Biochemist: Our target is bS6, a protein of the small ribosomal subunit, from Eubacteriaceae. Where does the 91-residue minibinder sit on it?

The target sequence is: MNSYETIIIFNPELTTEQVGESLEKIKTMISAKGELENVEEWGKRKLAYKIKNKFTEGYYVLVNYKGTNELLADLDHGFKISEDFVRHLTIKKEV

The starting binder is: QREITLPNFGDRPFEITRTIQASDDPEANELAAALIARRFSEAAGRAEYAPRIRKAIFAALNAQPSEKGRVRIRAVNEGNRLKIRVERLPQ

Predicted structure:
């Protein structure tokens, strides 16, 4: 398994409860096939660039975890099928 | 292949590396630059360096917008200098 960092930008129109529910689903996916290491909520922040649907801010959450390519594919799919997620980015931590 | 050097008067050498898939989306590259710069500045104990590191990484990621692939970003702290190298990997 490899180590990753993923930044998730949630739709800023979600309530705190809705963010929490969506985040728990992501954490559950990670724990099922990998190892969740850390969750850091950055909160609402302005975006460096406009997202194509006119968002100028988003709710940022950083997750650190270990996973396989299968887990990464599952997460990518989960991010794509839900309107809760405006953007995500995954970075591989190399040894 | 791009490198920047910043003074860093730490007494411990270290090395930290991140690999990403380069994107033609500037927002994705900005987010990557911001996160990596935060991690590198924290590792160096120089939080004030994060904006300079972020700008350098972002510029390197977008220097060749037609070139895609994996990018390795590496910081090495030696000799009171923090060196940050951005290298595009072969496909």
């Amino acid at each position: 398994m490899n180590s990753y960092e993923t930044i998730i930008i949630f739709n800023p129109e979600l309530t705190t409860e809705q963010v929490g529910e969506s985040l728990e689903k992501i954490k559950t996916m990670i724990s099922a096939k990998g190892e969740l290491e850390n969750v850091e909520e950055w909160g609402k922040r302005k975006l460096a660039y406009k997202i194509k649907n006119k968002f100028t801010e988003g709710y940022y959450v950083l997750v650190n975890y270990k996973g396989t390519n299968e887990l990464l594919a599952d997460l990518d799919h989960g991010f794509k099928i839900s309107e809760d997620f405006v953007r995500h980015l995954t970075i591989k931590k190399e040894v | 292949q791009r490198e920047i050097t910043l003074p860093n008067f730490g007494d411990r050498p270290f090395e930290i590396t991140r690999t990403i898939q380069a994107s033609d989306d500037p927002e994705a590259n900005e987010l990557a630059a911001a996160l990596i710069a935060r991690r590198f500045s924290e590792a160096a104990g120089r939080a004030e360096y994060a904006p300079r590191i972020r700008k350098a990484i972002f510029a390197a990621l977008n220097a060749q917008p037609s070139e895609k692939g994996r990018v390795r970003i590496r910081a090495v702290n030696e000799g009171n200098r923090l060196k940050i190298r951005v290298e595009r990997l072969p496909q």

Structural biologist: It covers a face of the target's sheet and the neighbouring loops. The target offers a hydrophobic patch of I7, W42, Y60, L62, L89 and I91, bordered by charged E5, E40 and R87. The binder lays its first helix across this patch, while its second strand makes backbone hydrogen bonds to target K92 and E94. All the structures and outcomes here come from computation, with nothing measured experimentally.

Biochemist: Call the best design at each point the parent. True or false: with A32W, the binder no longer binds as well as the parent.

Structural biologist: True, it is predicted to bind less well. Binder A32, in the first helix, rests against target L89, and with tryptophan there is no reliable bound arrangement. The space probably cannot take a large ring.

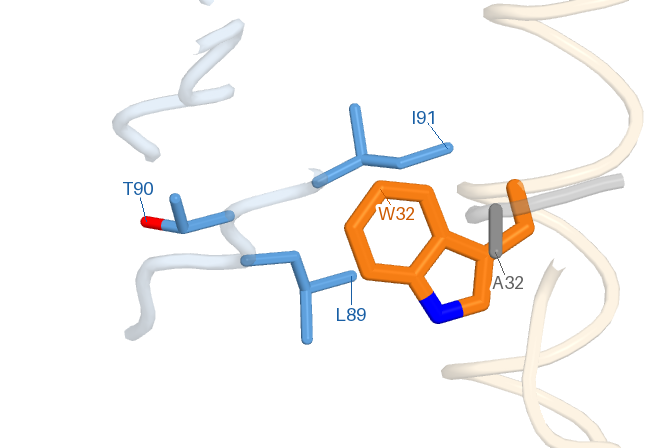
A32W near target L89, T90 and I91, with the old side chain gray, the new one orange and target residues blue. Each close-up shows one of several predicted models, with close polar atoms joined by dashes; some don't hold up in repeat predictions, and the text doesn't count them.

Biochemist: What is the net effect of L31A?

Structural biologist: A gain in predicted binding, so this becomes the parent. Leucine on the first helix touches target I7, Y60 and L89, whereas alanine keeps only I7. However, binder D25, P26 and A28 now pack against target R87, Y49 and L89 respectively, while binder E27 gives up its packing against Y49 and R87. A smaller side chain may let the helix settle more favorably.

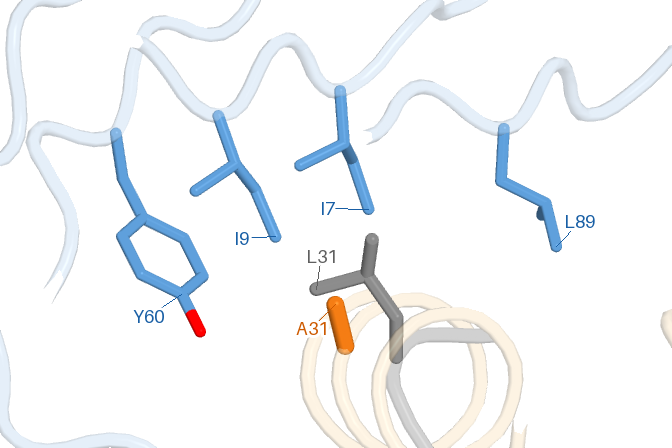
L31A beside target I7, I9, Y60 and L89.

Biochemist: Does F58V disrupt association with the target?

Structural biologist: Yes, modelled association weakens, and the parent stays. F58, on the binder's second helix, leans on target Y49, while valine makes no lasting contact. It is presumably too short to reach that loop.

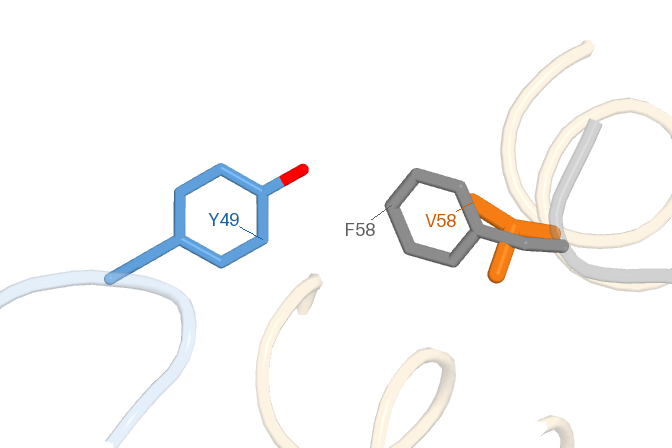
F58V with target Y49.

Biochemist: Tell me whether A28F raises binding.

Structural biologist: It doesn't; predicted binding falls. Either side chain meets target L89 from the first helix. With phenylalanine, binder R39 gains packing against target E5, but binder I20, D25 and A31 lose theirs against target L89, R87 and I7. The ring may wedge the surfaces apart.

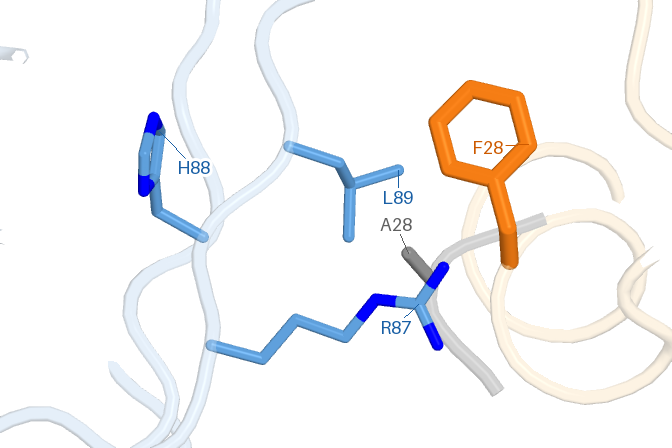
A28F near target R87, H88 and L89.

Biochemist: Should I prioritize R18H when choosing binders to make?

Structural biologist: No, expected binding falls sharply. R18, on the binder's second strand, lies along target I91 and K93, despite sharing the lysine's positive charge. Histidine may cover that surface poorly, but it yields no dependable complex in which to check.

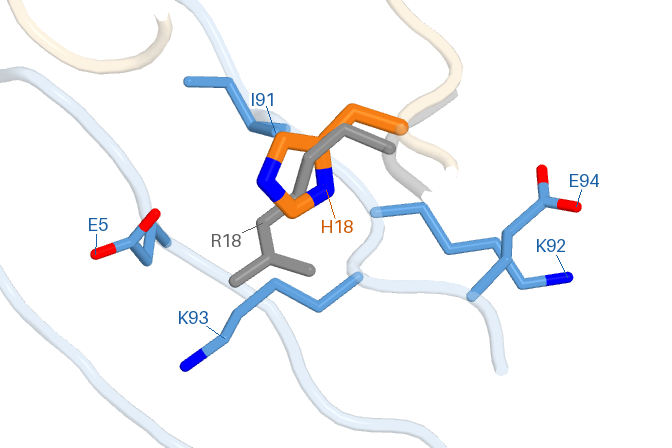
R18H among target E5, I91, K92, K93 and E94.

Biochemist: True or false: R38W leaves the binder weaker than the parent.

Structural biologist: True, and the predicted loss is large. R38, on the binder's first helix, forms a salt bridge with target E40. Tryptophan cannot supply that charge pairing, and the design has no convincing placement on the target.

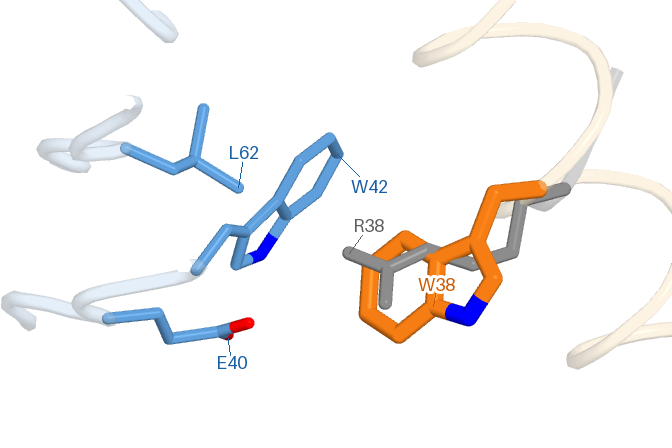
R38W near target E40, W42 and L62.

Biochemist: And the net effect of R38Y?

Structural biologist: A large loss in computed binding, again without a trustworthy complex. Tyrosine can donate a hydrogen bond, but it too is neutral and bulky. Both results suggest that a flexible, positive side chain suits target E40, though they don't separate charge from shape.

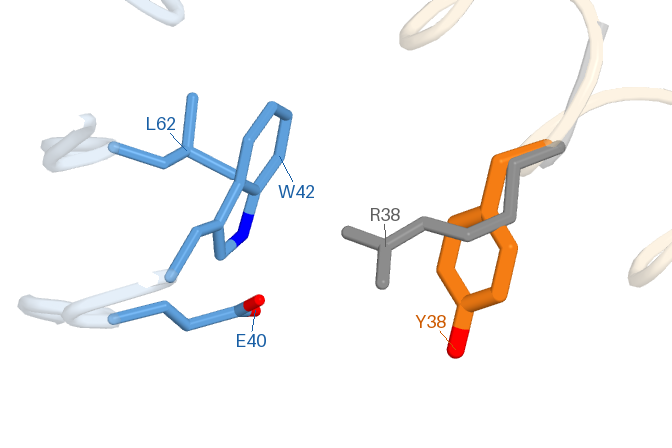
R38Y laid onto the parent's pose, with target E40, W42 and L62.

Biochemist: Does T17R disrupt association?

Structural biologist: No, predicted association is about the same, so the parent stays. This strand position keeps its backbone hydrogen bond and packing with target E94. Binder R17 and R72 both add salt bridges to that glutamate and binder E30 meets target A48, while binder R39 loses a bridge to target E40. Exposed charge pairs often gain little over contact with water, which may apply here.

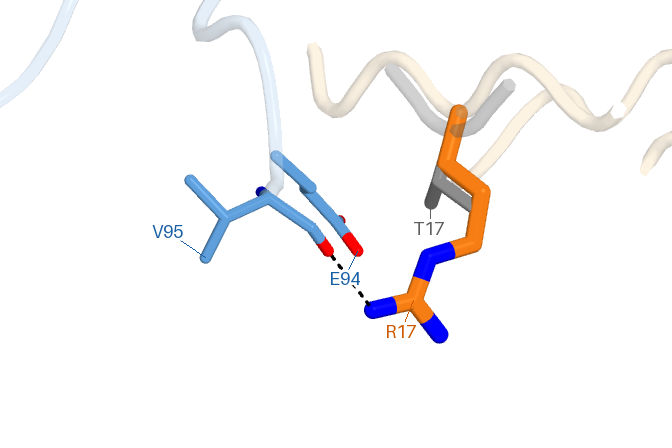
T17R beside target E94 and V95.

Biochemist: Does E30H raise binding?

Structural biologist: It doesn't; modelled binding is flat. E30, in the binder's first helix, only grazes target A48. Histidine sits against it more fully, and binder R38 picks up target W42, but these additions apparently count for little. The mutation isn't kept.

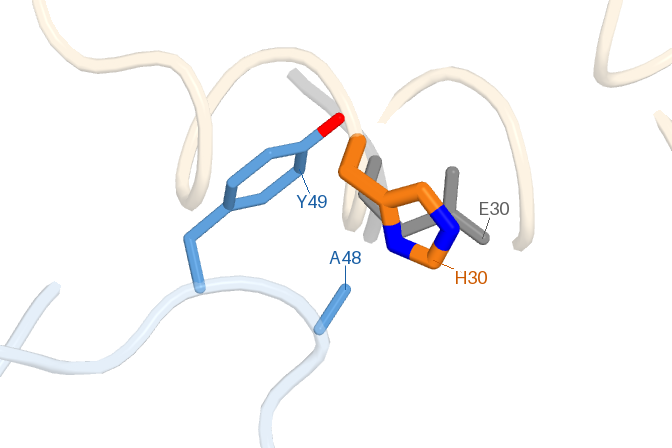
E30H near target A48 and Y49.

Biochemist: Should P26M be a priority?

Structural biologist: No, predicted binding drops. Both side chains touch target Y49, and binder E30 even gains contact with target A48, so the contacts don't explain the loss at this position near the start of the helix.

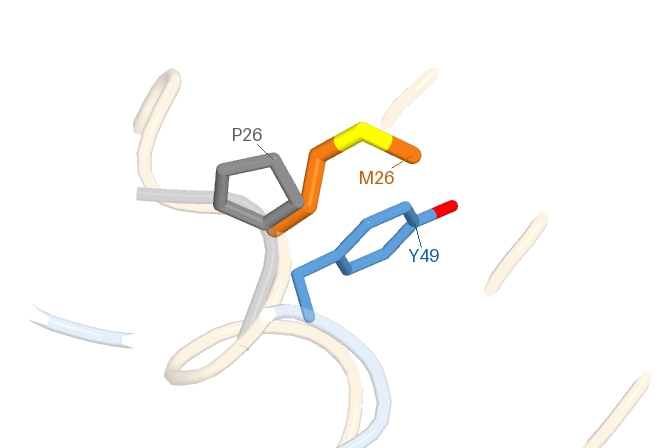
P26M with target Y49.

Biochemist: True or false: F58H binds less well than the parent.

Structural biologist: True, far less well in the prediction. Phenylalanine's contact with target Y49 gives way to a complex too uncertain to interpret. Taken with valine, this suggests that the position needs both reach and hydrophobicity, which a smaller, polar ring lacks.

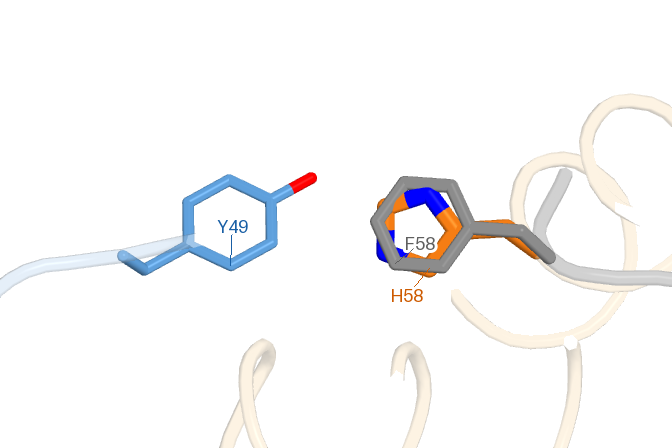
F58H with target Y49.

Biochemist: What is the net effect of altering the parent with E27D?

Structural biologist: A large gain in predicted binding, and it joins L31A in the parent. Glutamate here on the first helix touches target L47 and hydrogen-bonds to target Y60 and the backbone of A48 and Y49. Aspartate drops the Y60 bond, keeps the rest and adds packing against A48. Binder A31 also reaches target Y60, although binder L35 loses target I91 and binder R39 loses its bridge to target E40. Being one carbon shorter, aspartate plausibly draws the helix closer to the loop.

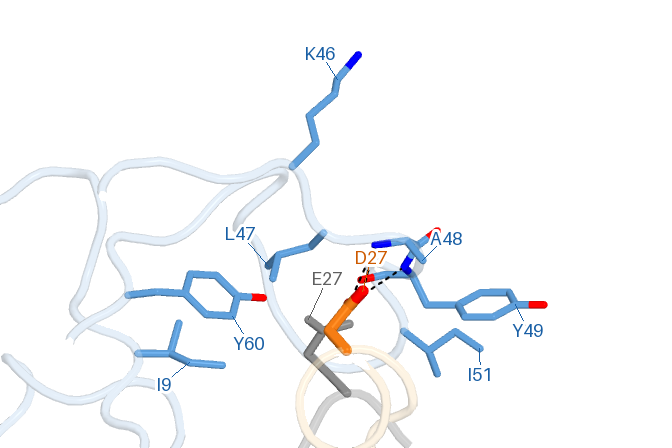
E27D among target I9, L47, A48, Y49, I51 and Y60.

Biochemist: Does I20L disrupt association?

Structural biologist: No, it promotes modelled association and is carried forward. Both isomers contact target L89 and I91 from the binder's second strand. Leucine's different branching may fit better, but the unchanged contacts leave the reason open.

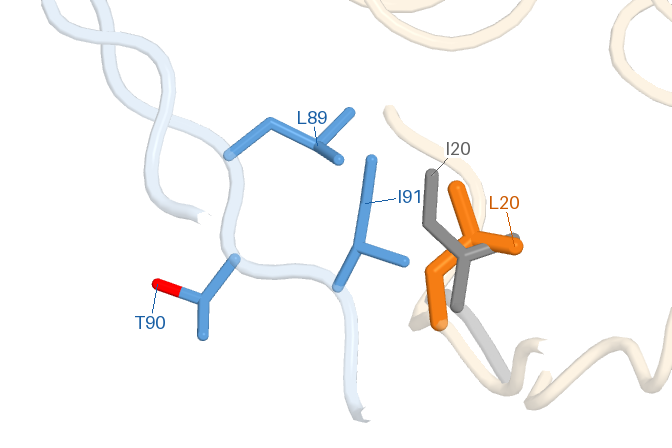
I20L beside target L89, T90 and I91.

Biochemist: Say whether P26E raises binding.

Structural biologist: It doesn't; computed binding holds level, and proline stays. Glutamate trades packing against target Y49 for a glancing approach to target K52, and binder D27 loses its packing against target A48. Proline is thus replaceable in this parent, though why glutamate is tolerated when methionine costs binding in the earlier prediction is unclear.

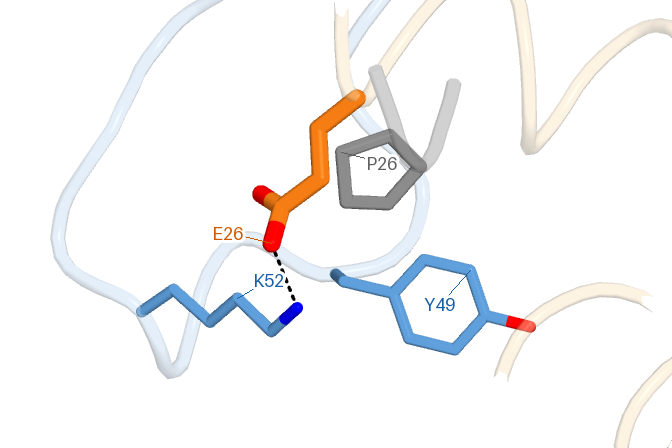
P26E near target Y49 and K52.

Biochemist: Should I prioritize D27L?

Structural biologist: No, expected binding falls. Leucine touches target I9, L47, I51 and R87, and binder L35, R38 and R39 gain packing further along the helix. However, the hydrogen bonds to the backbone of target A48 and Y49 vanish, along with packing by binder D25 and A31 against target R87 and Y60. Hydrophobic contact seems a poor substitute for that polar anchor.

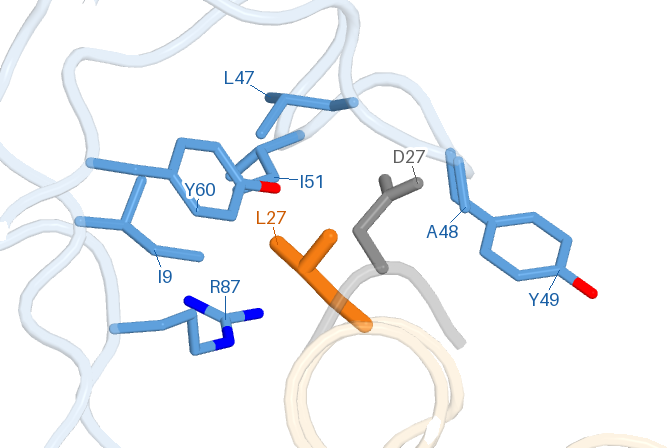
D27L among target I9, L47, A48, Y49, I51, Y60 and R87.

Biochemist: True or false: with R18F, the binder no longer matches the parent.

Structural biologist: False; it is predicted to bind about as well, and arginine stays. In this parent, binder R18 also forms a salt bridge with target E5. Phenylalanine gives that up, but still covers target I91 and K93 and removes the like-charge pairing with the lysine, so the effects may cancel. Binder D27 also loses packing against target A48. Nonpolar coverage could be what histidine lacks, although that design has a different parent.

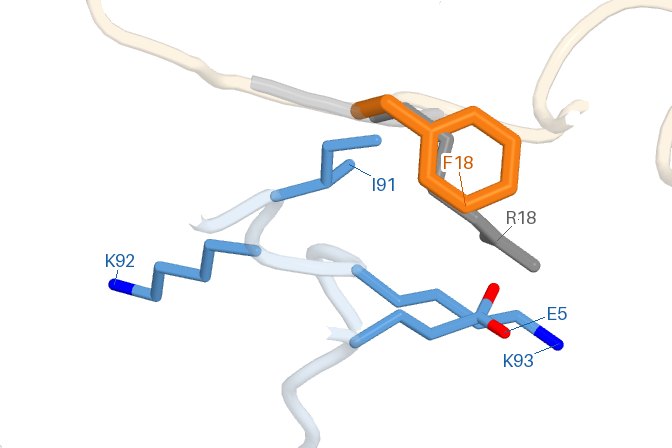
R18F near target E5, I91, K92 and K93.

Biochemist: Which design comes out best overall?

Structural biologist: L31A/E27D/I20L, which is predicted to bind far better than the start and has a confidently modelled interface.

Its sequence is: QREITLPNFGDRPFEITRTLQASDDPDANEAAAALIARRFSEAAGRAEYAPRIRKAIFAALNAQPSEKGRVRIRAVNEGNRLKIRVERLPQ

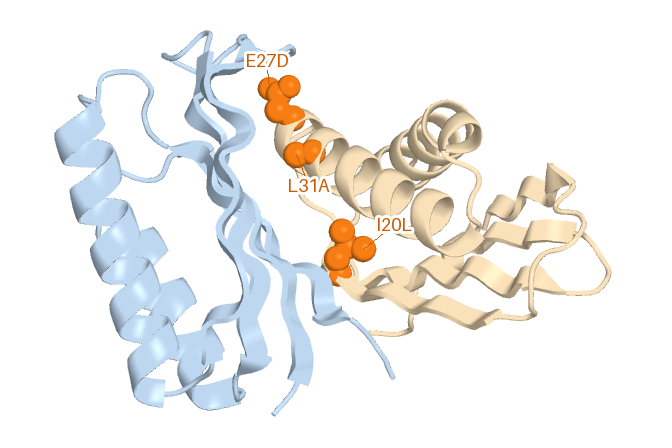
The whole final complex, with the target pale blue, the binder pale orange and the side chains of L31A/E27D/I20L as orange spheres.

Biochemist: So what does this target want from a binder?

Structural biologist: The predictions favor a helix with small side chains facing the sheet: alanines at binder positions 28, 31 and 32, over target L89, I7 and Y60. Larger hydrophobic residues surround them, with binder L20, L35 and I36 on the sheet and binder F58 preferred near target Y49.

They also favor polar anchors at the edges. Binder D27 holds the backbone of target A48 and Y49, while binder D25, R38 and R39 pair with target R87, E40 and E5. Binder T17 and T19 make the backbone bonds to target E94 and K92, and position 18 takes arginine or phenylalanine to cover target I91 and K93.

They disfavor bulky rings at binder positions 28, 32 and 38, histidine at 18, valine or histidine at 58, methionine at 26 and leucine at 27. Added contacts alone are a poor guide: the predicted gains come from trimming or reshaping side chains already in the interface.